Side-chain preferences of a minibinder against a Brevundimonas toxin domain

The site addressed here poses a problem of mixed chemistry: a short helix offers small nonpolar side chains, while the loops around it present arginines, hydroxyl groups and exposed backbone. A binder must cover the former without stranding the polar groups of the latter. The target is the bacterial toxin 50 domain-containing protein from a Brevundimonas species. All structures and binding effects below are model predictions, and experiments might show otherwise.

Target sequence: MTAQAGRFGNAIARVTPGTAQRAQVIQQRTQQANLATHPEGWNRLNAAKQAVHSPGTNREGASILNESASKLFERHAGLGQTVAGTRGAPGFRERITEPGRVIGQVVDRAGNAQATDSAIVHYSRTGYHIVPSNPSGNPMFFPVP

Starting binder, a 63-residue helical miniprotein: MAGWAEDDPETRELIEEAAEAVDAYERDPNPSPEKRRALDELQRALEEGGPPAEIRRLARVLQ

Co-folded model of the target and the binder:
Amino acid sequence: MTAQAGRFGNAIARVTPGTAQRAQVIQQRTQQANLATHPEGWNRLNAAKQAVHSPGTNREGASILNESASKLFERHAGLGQTVAGTRGAPGFRERITEPGRVIGQVVDRAGNAQATDSAIVHYSRTGYHIVPSNPSGNPMFFPVP
Amino acid sequence: MAGWAEDDPETRELIEEAAEAVDAYERDPNPSPEKRRALDELQRALEEGGPPAEIRRLARVLQ
Repeated sequence: MTAQAGRFGNAIARVTPGTAQRAQVIQQRTQQANLATHPEGWNRLNAAKQAVHSPGTNREGASILNESASKLFERHAGLGQTVAGTRGAPGFRERITEPGRVIGQVVDRAGNAQATDSAIVHYSRTGYHIVPSNPSGNPMFFPVP
Repeated sequence: MAGWAEDDPETRELIEEAAEAVDAYERDPNPSPEKRRALDELQRALEEGGPPAEIRRLARVLQ
């Protein structure tokens, strides 16, 4: 059952303007469907928890999100990579990535900050909050300070 | 977080108090209507930069 149909399909696939529009519509519908499975409260910003990770109000030593959490949520929530739990159940977390852009700084236990394009969305009935996570795919994209 | 004094220890304490209150709310499996309203008001006040005294009052309601 591990046929190479995907490689064959990739070899003949062509991207046209109409194909890109349909892909965006499908992605938006998938996102909406996934967010709709979330329990009450999950899709609202948890402002208190987010402020702990926001410039100027952050807890000492916390990773800092430099982008609007609600805009990142709007673009990526529901489409991320599951990194804990099951969507819709307590403990679910998903990783999101903003290609080509630094969205925050990850701070390790020693206090070292590293720029990242990636974050984890945490969910609960009081809302979501977004915490920068290590860049996993392209270390050349994030220069050491 | 609009309107907050940046890198101010009192603002950080306010934020920590609010975060602890939200955590307490999460531990209540059946929050009262008063607590539900207070959560909504607290989150809005934090987003809009509301008075610290009101944020503390709302945080206490959640606990």

Mutations are always in the binder. Each mutant is made from, and compared with, the parent sequence, meaning the best design so far.

Mutant 1 changes arginine 12 to glutamine and alanine 18 to valine. In the first helix, Arg12 hydrogen-bonds to the backbone of target Asn58, and Ala18 grazes target Ala48. Against the parent sequence, the prediction is far worse, with no reliable bound structure. Glutamine may be too short, or valine too bulky; the two effects cannot be separated.

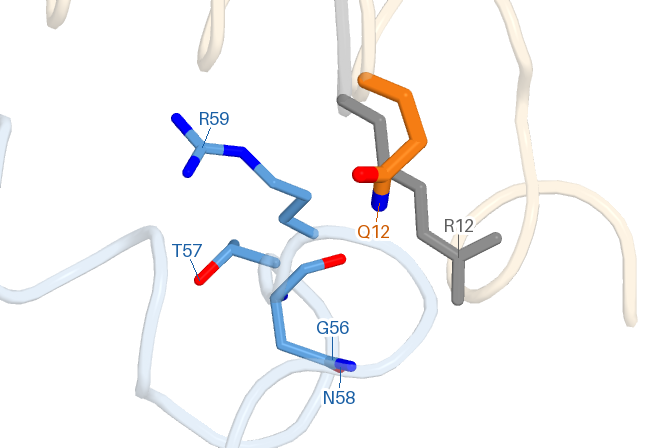
Arginine 12 to glutamine, overlaid on the parent pose near target Asn58, with the old side chain gray, the new one orange and target residues blue. Only one of the repeated predictions is pictured each time, with dashes for its possible hydrogen bonds; some don't hold up in repeat predictions, and the text doesn't count them.

Mutant 2 changes glutamate 26 to threonine. At the end of the first helix, Glu26 hydrogen-bonds to target Ser124 and Thr126 and makes a backbone hydrogen bond with target Arg125. The mutant is predicted to bind much more loosely and cannot be placed with confidence. A short, neutral side chain probably cannot replace the carboxylate among these hydrogen-bond donors.

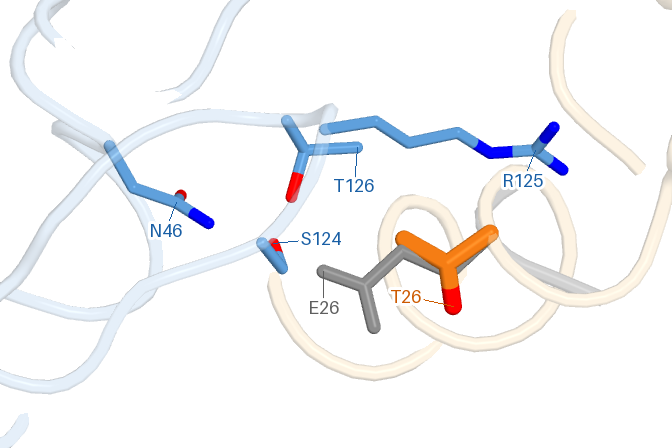
Glutamate 26 to threonine, overlaid on the parent pose near target Ser124, Arg125 and Thr126.

Mutant 3 changes proline 29 to lysine, in a loop where the proline just brushes target Arg125. Predicted affinity is essentially unchanged, and the parent stays. Lysine is equally peripheral, which probably explains the tolerance, although binder Ala19 now rests against target Ala48.

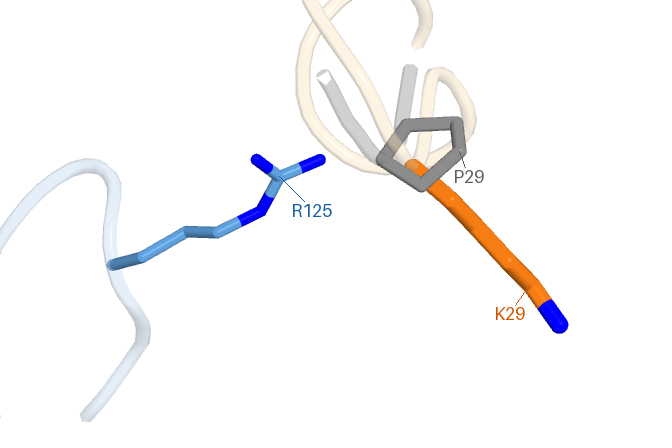
Proline 29 to lysine, beside target Arg125.

Mutant 4 changes valine 22 to leucine and glutamate 47 to methionine. Val22, in the first helix, rests on target Thr126; Glu47, in the second, skims target Leu45 and Ala47. Our model suggests that the pair severely hinders recognition, and it finds no convincing complex. Leucine may crowd a snug position, but methionine could also be responsible.

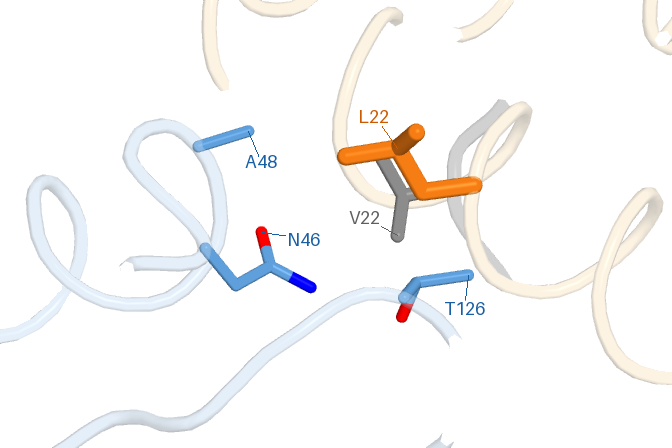
Valine 22 to leucine, with target Asn46, Ala48 and Thr126.

Mutant 5 changes glutamate 26 to arginine, at the residue that bonds to target Ser124, Arg125 and Thr126. The computed result is far worse than the parent, with no dependable binding mode. Arginine cannot accept the same hydrogen bonds and is likely repelled by target Arg125.

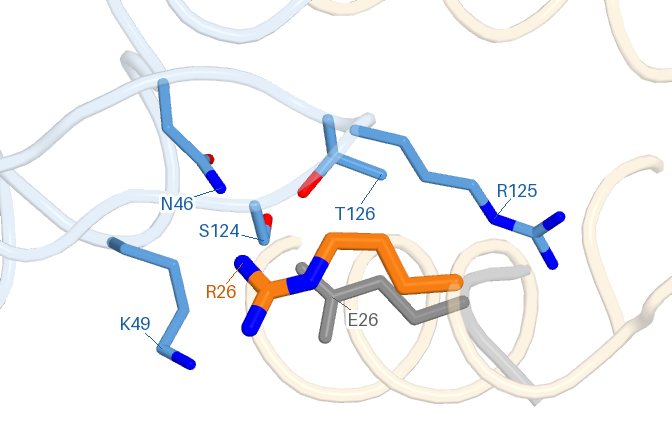
Glutamate 26 to arginine, overlaid on the parent pose near target Ser124, Arg125 and Thr126.

Mutant 6 changes glutamate 6 to alanine and isoleucine 15 to leucine. Glu6, in the N-terminal loop, lies against target Gly56, and Ile15, in the first helix, contacts target Ala51 and Thr57. Looser binding is predicted. Ala6 hardly reaches Gly56 and Leu15 keeps only Thr57, though binder Val22 gains target Ala48. Thinner packing at either mutated position could explain the decline.

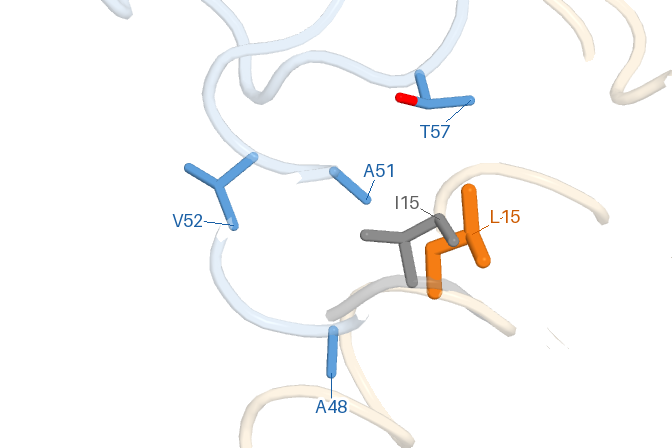
Isoleucine 15 to leucine, with target Ala48, Ala51, Val52 and Thr57.

Mutant 7 changes aspartate 40 to alanine and glutamine 43 to tryptophan, both in the second helix. Asp40 forms a salt bridge with target Arg44, while Gln43 hydrogen-bonds to target Asn46 and the backbone of target Ala47, Ala48 and Thr126. Predicted affinity is sharply reduced, and no credible complex emerges. Losing the charge pair, inserting a large ring, or both may be the cause.

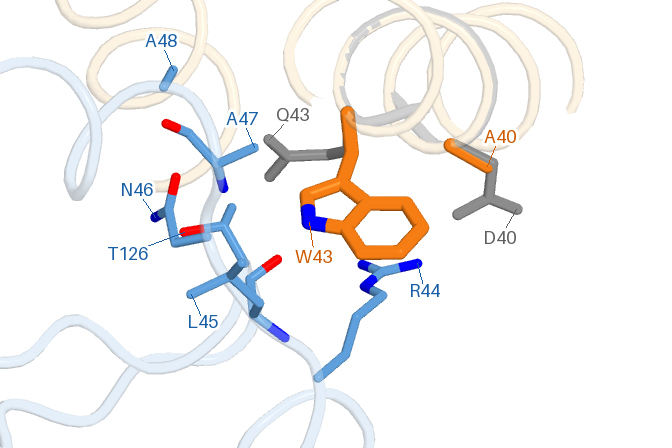
Glutamine 43 to tryptophan and aspartate 40 to alanine, overlaid on the parent pose near target Arg44 and Asn46.

Mutant 8 changes aspartate 7 to asparagine and glutamine 43 to leucine. Asp7, in the N-terminal loop, pairs its backbone with that of target Gly56, and Gln43 holds the hydrogen bonds around target Asn46. Our model suggests greatly enhanced recognition, and this becomes the parent sequence. Asn7 preserves the backbone bond, Leu43 packs against target Arg44 and Asn46, and binder Pro31 settles onto target Arg125. Burying leucine may cost less than stripping water from an amide, but removing the charge at position 7 could also contribute.

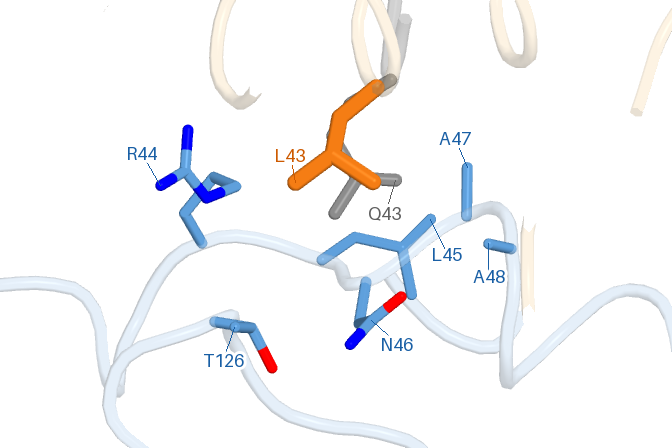
Glutamine 43 to leucine, with target Arg44, Asn46, Ala47 and Thr126.

Mutant 9 changes aspartate 8 to glutamate and glutamate 47 to lysine. Asp8, in the N-terminal loop, has no lasting target contact, and Glu47 now lies against target Ala47. Relative to the parent, the prediction is far worse. Glu8 stays clear of the target and Lys47 scarcely meets Ala47. Binder Met1 and Pro31 lose target Ala51 and Arg125, respectively, while binder Ile15 gains target Thr57. Charge reversal near an arginine-rich surface is a plausible cause, though it is not tested alone.

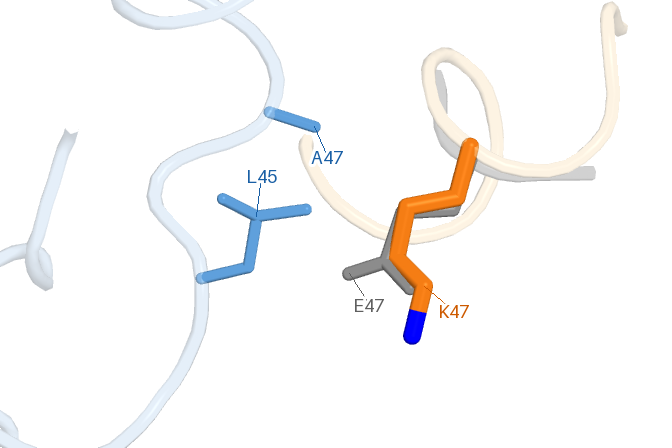
Glutamate 47 to lysine, with target Leu45 and Ala47.

Mutant 10 changes aspartate 8 to serine, at the same loop position away from the target. It is predicted to bind more tightly and becomes the parent sequence. Ser8 makes no steady contact either. Binder Asn7 adds packing against target Gly56, while the Met1 and Pro31 contacts just described disappear here too. The contacts do not clearly explain the gain, which may reflect loop shape.

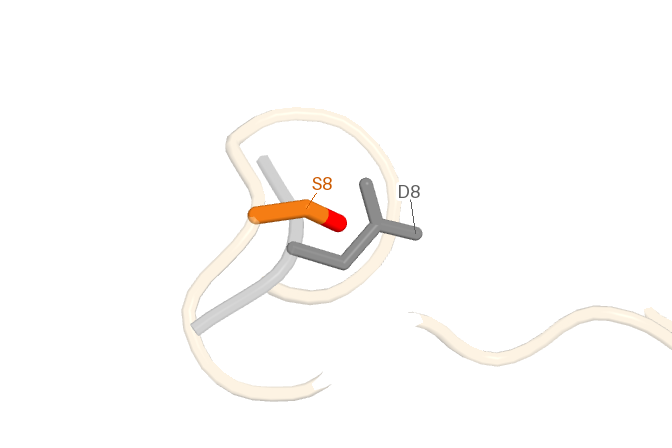
Aspartate 8 to serine, with no target residue close enough to be drawn.

Mutant 11 changes alanine 18 to aspartate and glutamate 26 to asparagine. Ala18 grazes target Ala48, and Glu26 bonds to target Ser124 and Arg125. Computed affinity falls steeply, leaving no trustworthy placement. Either a new charge beside a nonpolar patch or the lost charge at position 26 could account for this.

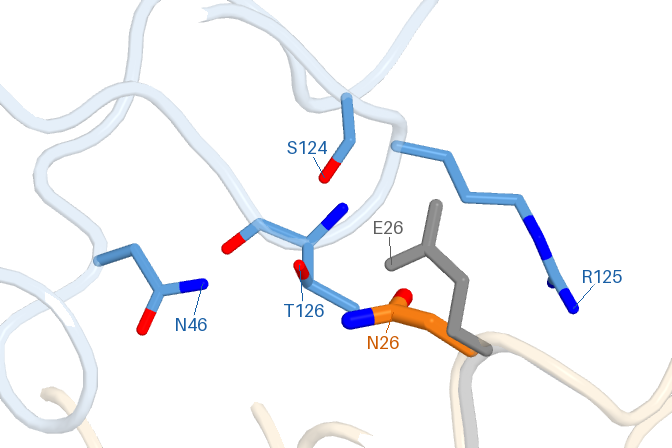
Glutamate 26 to asparagine, overlaid on the parent pose near target Ser124, Arg125 and Thr126.

Mutant 12 changes glutamate 16 to aspartate and glutamate 26 to aspartate. Glu16, in the first helix, forms a salt bridge with target Arg59, and Glu26 bonds to target Ser124 and Arg125. Our model suggests enhanced recognition, and both mutations enter the parent sequence. Asp16 keeps its bridge; Asp26 keeps its hydrogen bonds, adds a salt bridge to Arg125 and touches target Thr126. Binder Ile15, Val22 and Pro31 gain packing on target Val52, Ala48 and Arg125, respectively. Shorter acids may let the helix sit closer, although neither is tested alone.

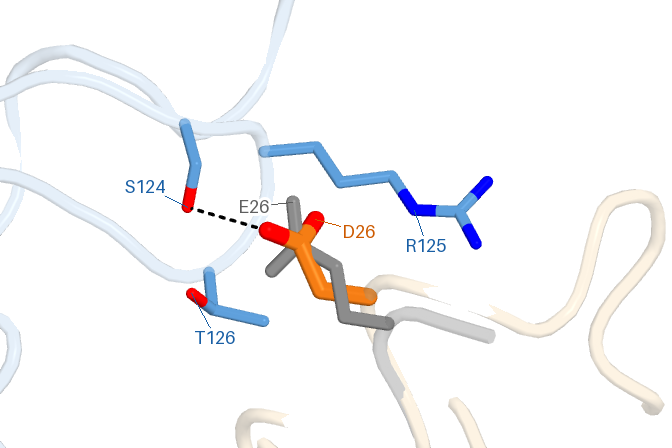
Glutamate 26 to aspartate, with target Ser124, Arg125 and Thr126.

Mutant 13 changes leucine 43 to serine, where leucine lies against target Arg44 and Asn46. The modelled result is worse than the parent. Serine only skims target Leu45 and Ala47, binder Val22 loses target Ala48, and binder Asp26 loses its bond to target Ser124. This single change suggests that leucine's nonpolar bulk helps seat the interface.

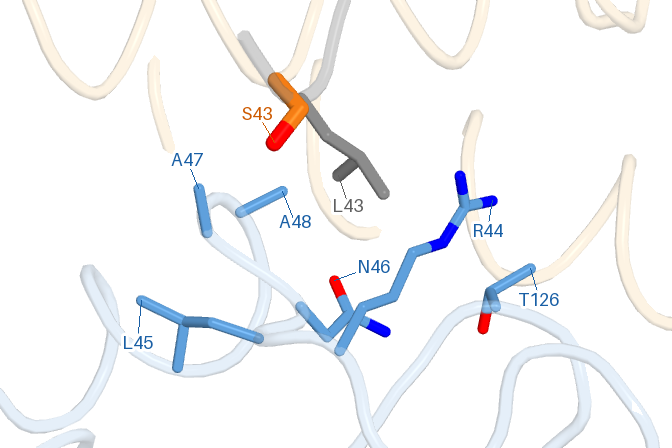
Leucine 43 to serine, with target Arg44, Leu45, Asn46 and Ala47.

Mutant 14 changes alanine 19 to threonine and valine 22 to isoleucine. Ala19 lightly touches target Ala48, Lys49, Val52 and Arg59, while Val22 nestles against target Ala48, Lys49 and Thr126. Much looser binding is expected. Thr19 brushes only Ala48 and Lys49, and Ile22 retains only Thr126. Contacts with target Val52, Ser124 and Arg125 are lost elsewhere, despite a new salt bridge from binder Arg36 to target Glu40 and packing of binder Glu47 on target Leu45. The added bulk may wedge the first helix away.

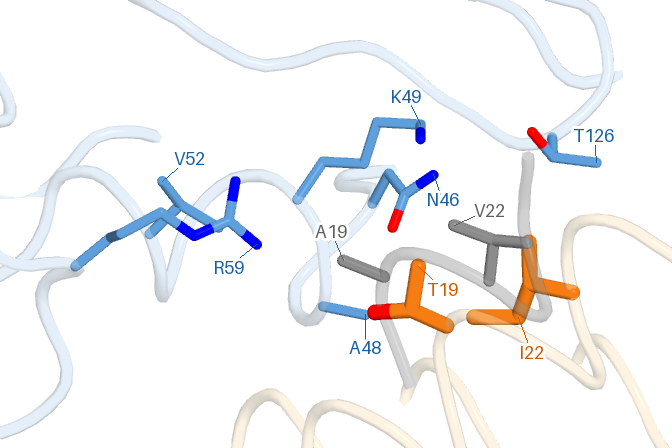
Valine 22 to isoleucine and alanine 19 to threonine, with target Ala48, Lys49, Val52 and Thr126.

Mutant 15 changes asparagine 7 to histidine and aspartate 26 to glycine. Asn7 sits against target Gly56, and Asp26 engages target Ser124, Arg125 and Thr126. Predicted affinity is greatly reduced, with no well-defined complex. Loss of the carboxylate is a likely reason, though histidine may also fit poorly.

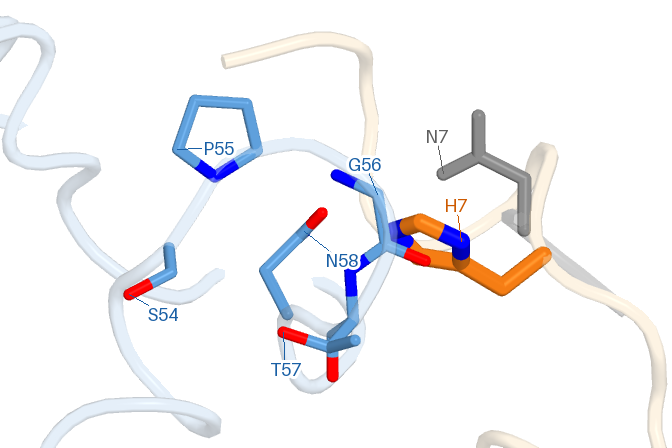
Asparagine 7 to histidine, overlaid on the parent pose near target Gly56 and Thr57.

Mutant 16 changes tyrosine 25 to aspartate. Tyr25, in the first helix, makes a backbone hydrogen bond with target Arg125 and covers target Thr126. Our model suggests little effect on recognition, and the parent is retained. Asp25 keeps the backbone bond and forms a salt bridge with Arg125, while binder Asp26 loses both of its links to that arginine. One charge pair apparently substitutes for another.

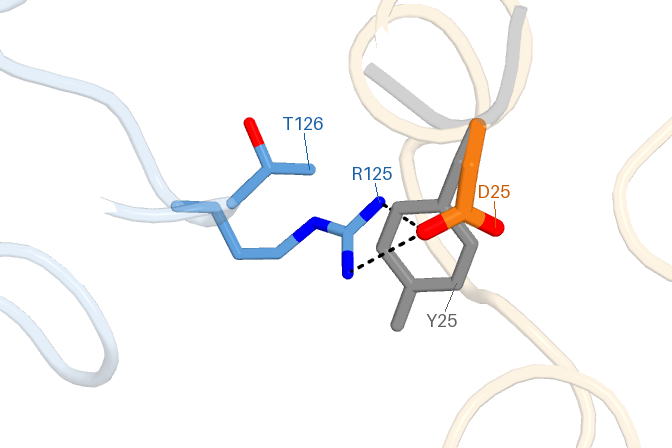
Tyrosine 25 to aspartate, with target Arg125 and Thr126.

Mutant 17 changes glutamate 6 to leucine and proline 31 to alanine. These loop residues rest on target Gly56 and Arg125, respectively. The prediction is roughly equivalent to the parent, which stays. Leu6 still covers Gly56, Ala31 loses contact, and binder Asp26 releases target Ser124. Neither original side chain seems essential, unless the effects cancel.

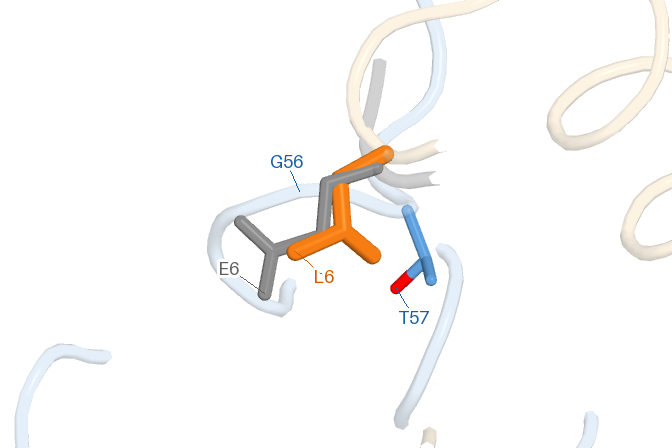
Glutamate 6 to leucine, with target Gly56 and Thr57.

Mutant 18 changes arginine 12 to leucine and aspartate 26 to alanine. Arg12 bonds to the backbone of target Asn58, and Asp26 to target Ser124 and Arg125. The mutant is predicted to bind far more loosely, and its position is unresolved. Neither replacement side chain can hydrogen-bond, so either could be responsible.

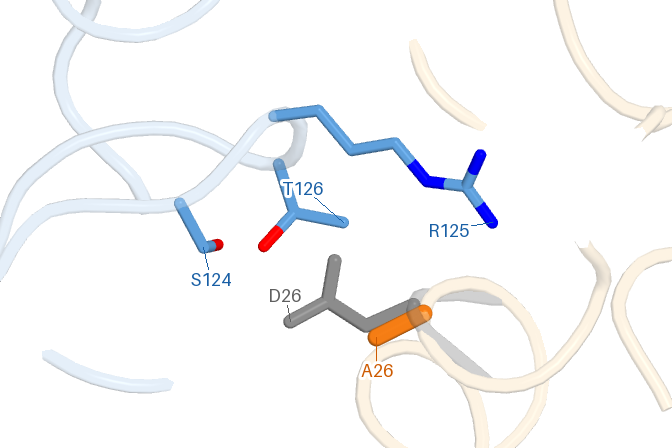
Aspartate 26 to alanine, overlaid on the parent pose near target Ser124, Arg125 and Thr126.

Mutant 19 changes aspartate 23 to glutamate and glutamate 47 to leucine. Asp23, in the first helix, forms a salt bridge with target Lys49, and Glu47 skims target Leu45 and Ala47. Modelled affinity is strongly reduced. The binder adopts a different pose, with Glu23 grazing target Arg14 and Leu47 against target Phe8, Ile26, Gln27 and Thr30. A disturbed salt bridge or a newly exposed hydrophobic side chain may favor this relocation.

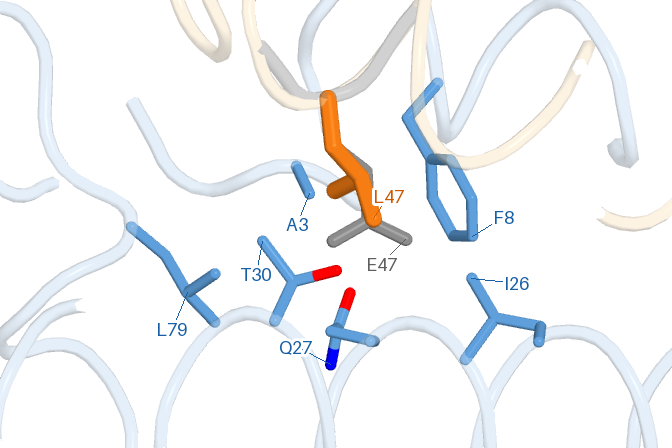
Glutamate 47 to leucine, with the parent overlaid on the mutant pose near target Phe8, Ile26, Gln27 and Thr30.

The best design overall is mutant 12, predicted to bind far better than the start, with a confidently modelled interface. It carries aspartate 7 to asparagine, aspartate 8 to serine, glutamate 16 to aspartate, glutamate 26 to aspartate and glutamine 43 to leucine.

Final binder sequence: MAGWAENSPETRELIDEAAEAVDAYDRDPNPSPEKRRALDELLRALEEGGPPAEIRRLARVLQ

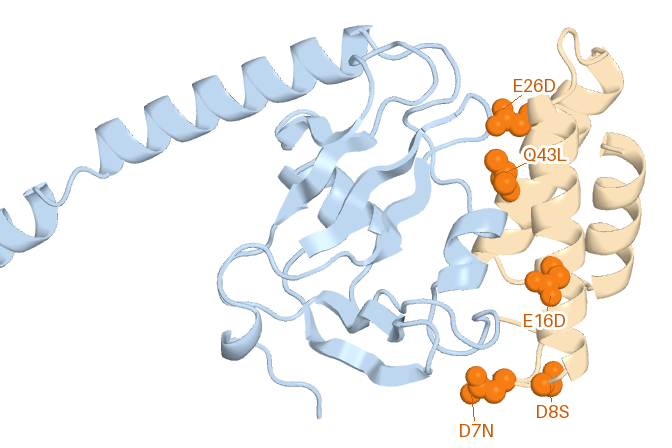
The whole final complex, with the target pale blue, the binder pale orange and side chains that differ from the start as orange spheres.

The predictions favor a closely fitted nonpolar center bordered by acids. The clearest preference is for a carboxylate at binder position 26, facing target Ser124, Arg125 and Thr126; every mutant with a neutral or positive residue there is predicted to fare far worse. Binder Asp16, Asp23 and Asp40 pair with target Arg59, Lys49 and Arg44, respectively. In the center, the models favor binder Ile15 and Val22 against the target helix, with a medium-sized hydrophobic residue, leucine, at position 43. At the target loop spanning Gly56 to Asn58, they favor binder Asn7 and Arg12 for backbone hydrogen bonds, with serine at position 8. Binder positions 6, 25, 29 and 31 appear more permissive.

The predictions argue against shrinking position 43 to serine. With less certainty, because these changes come paired with others, they also disfavor enlarging positions 18, 19 and 22, placing tryptophan at 43, and replacing binder Arg12 or Glu47.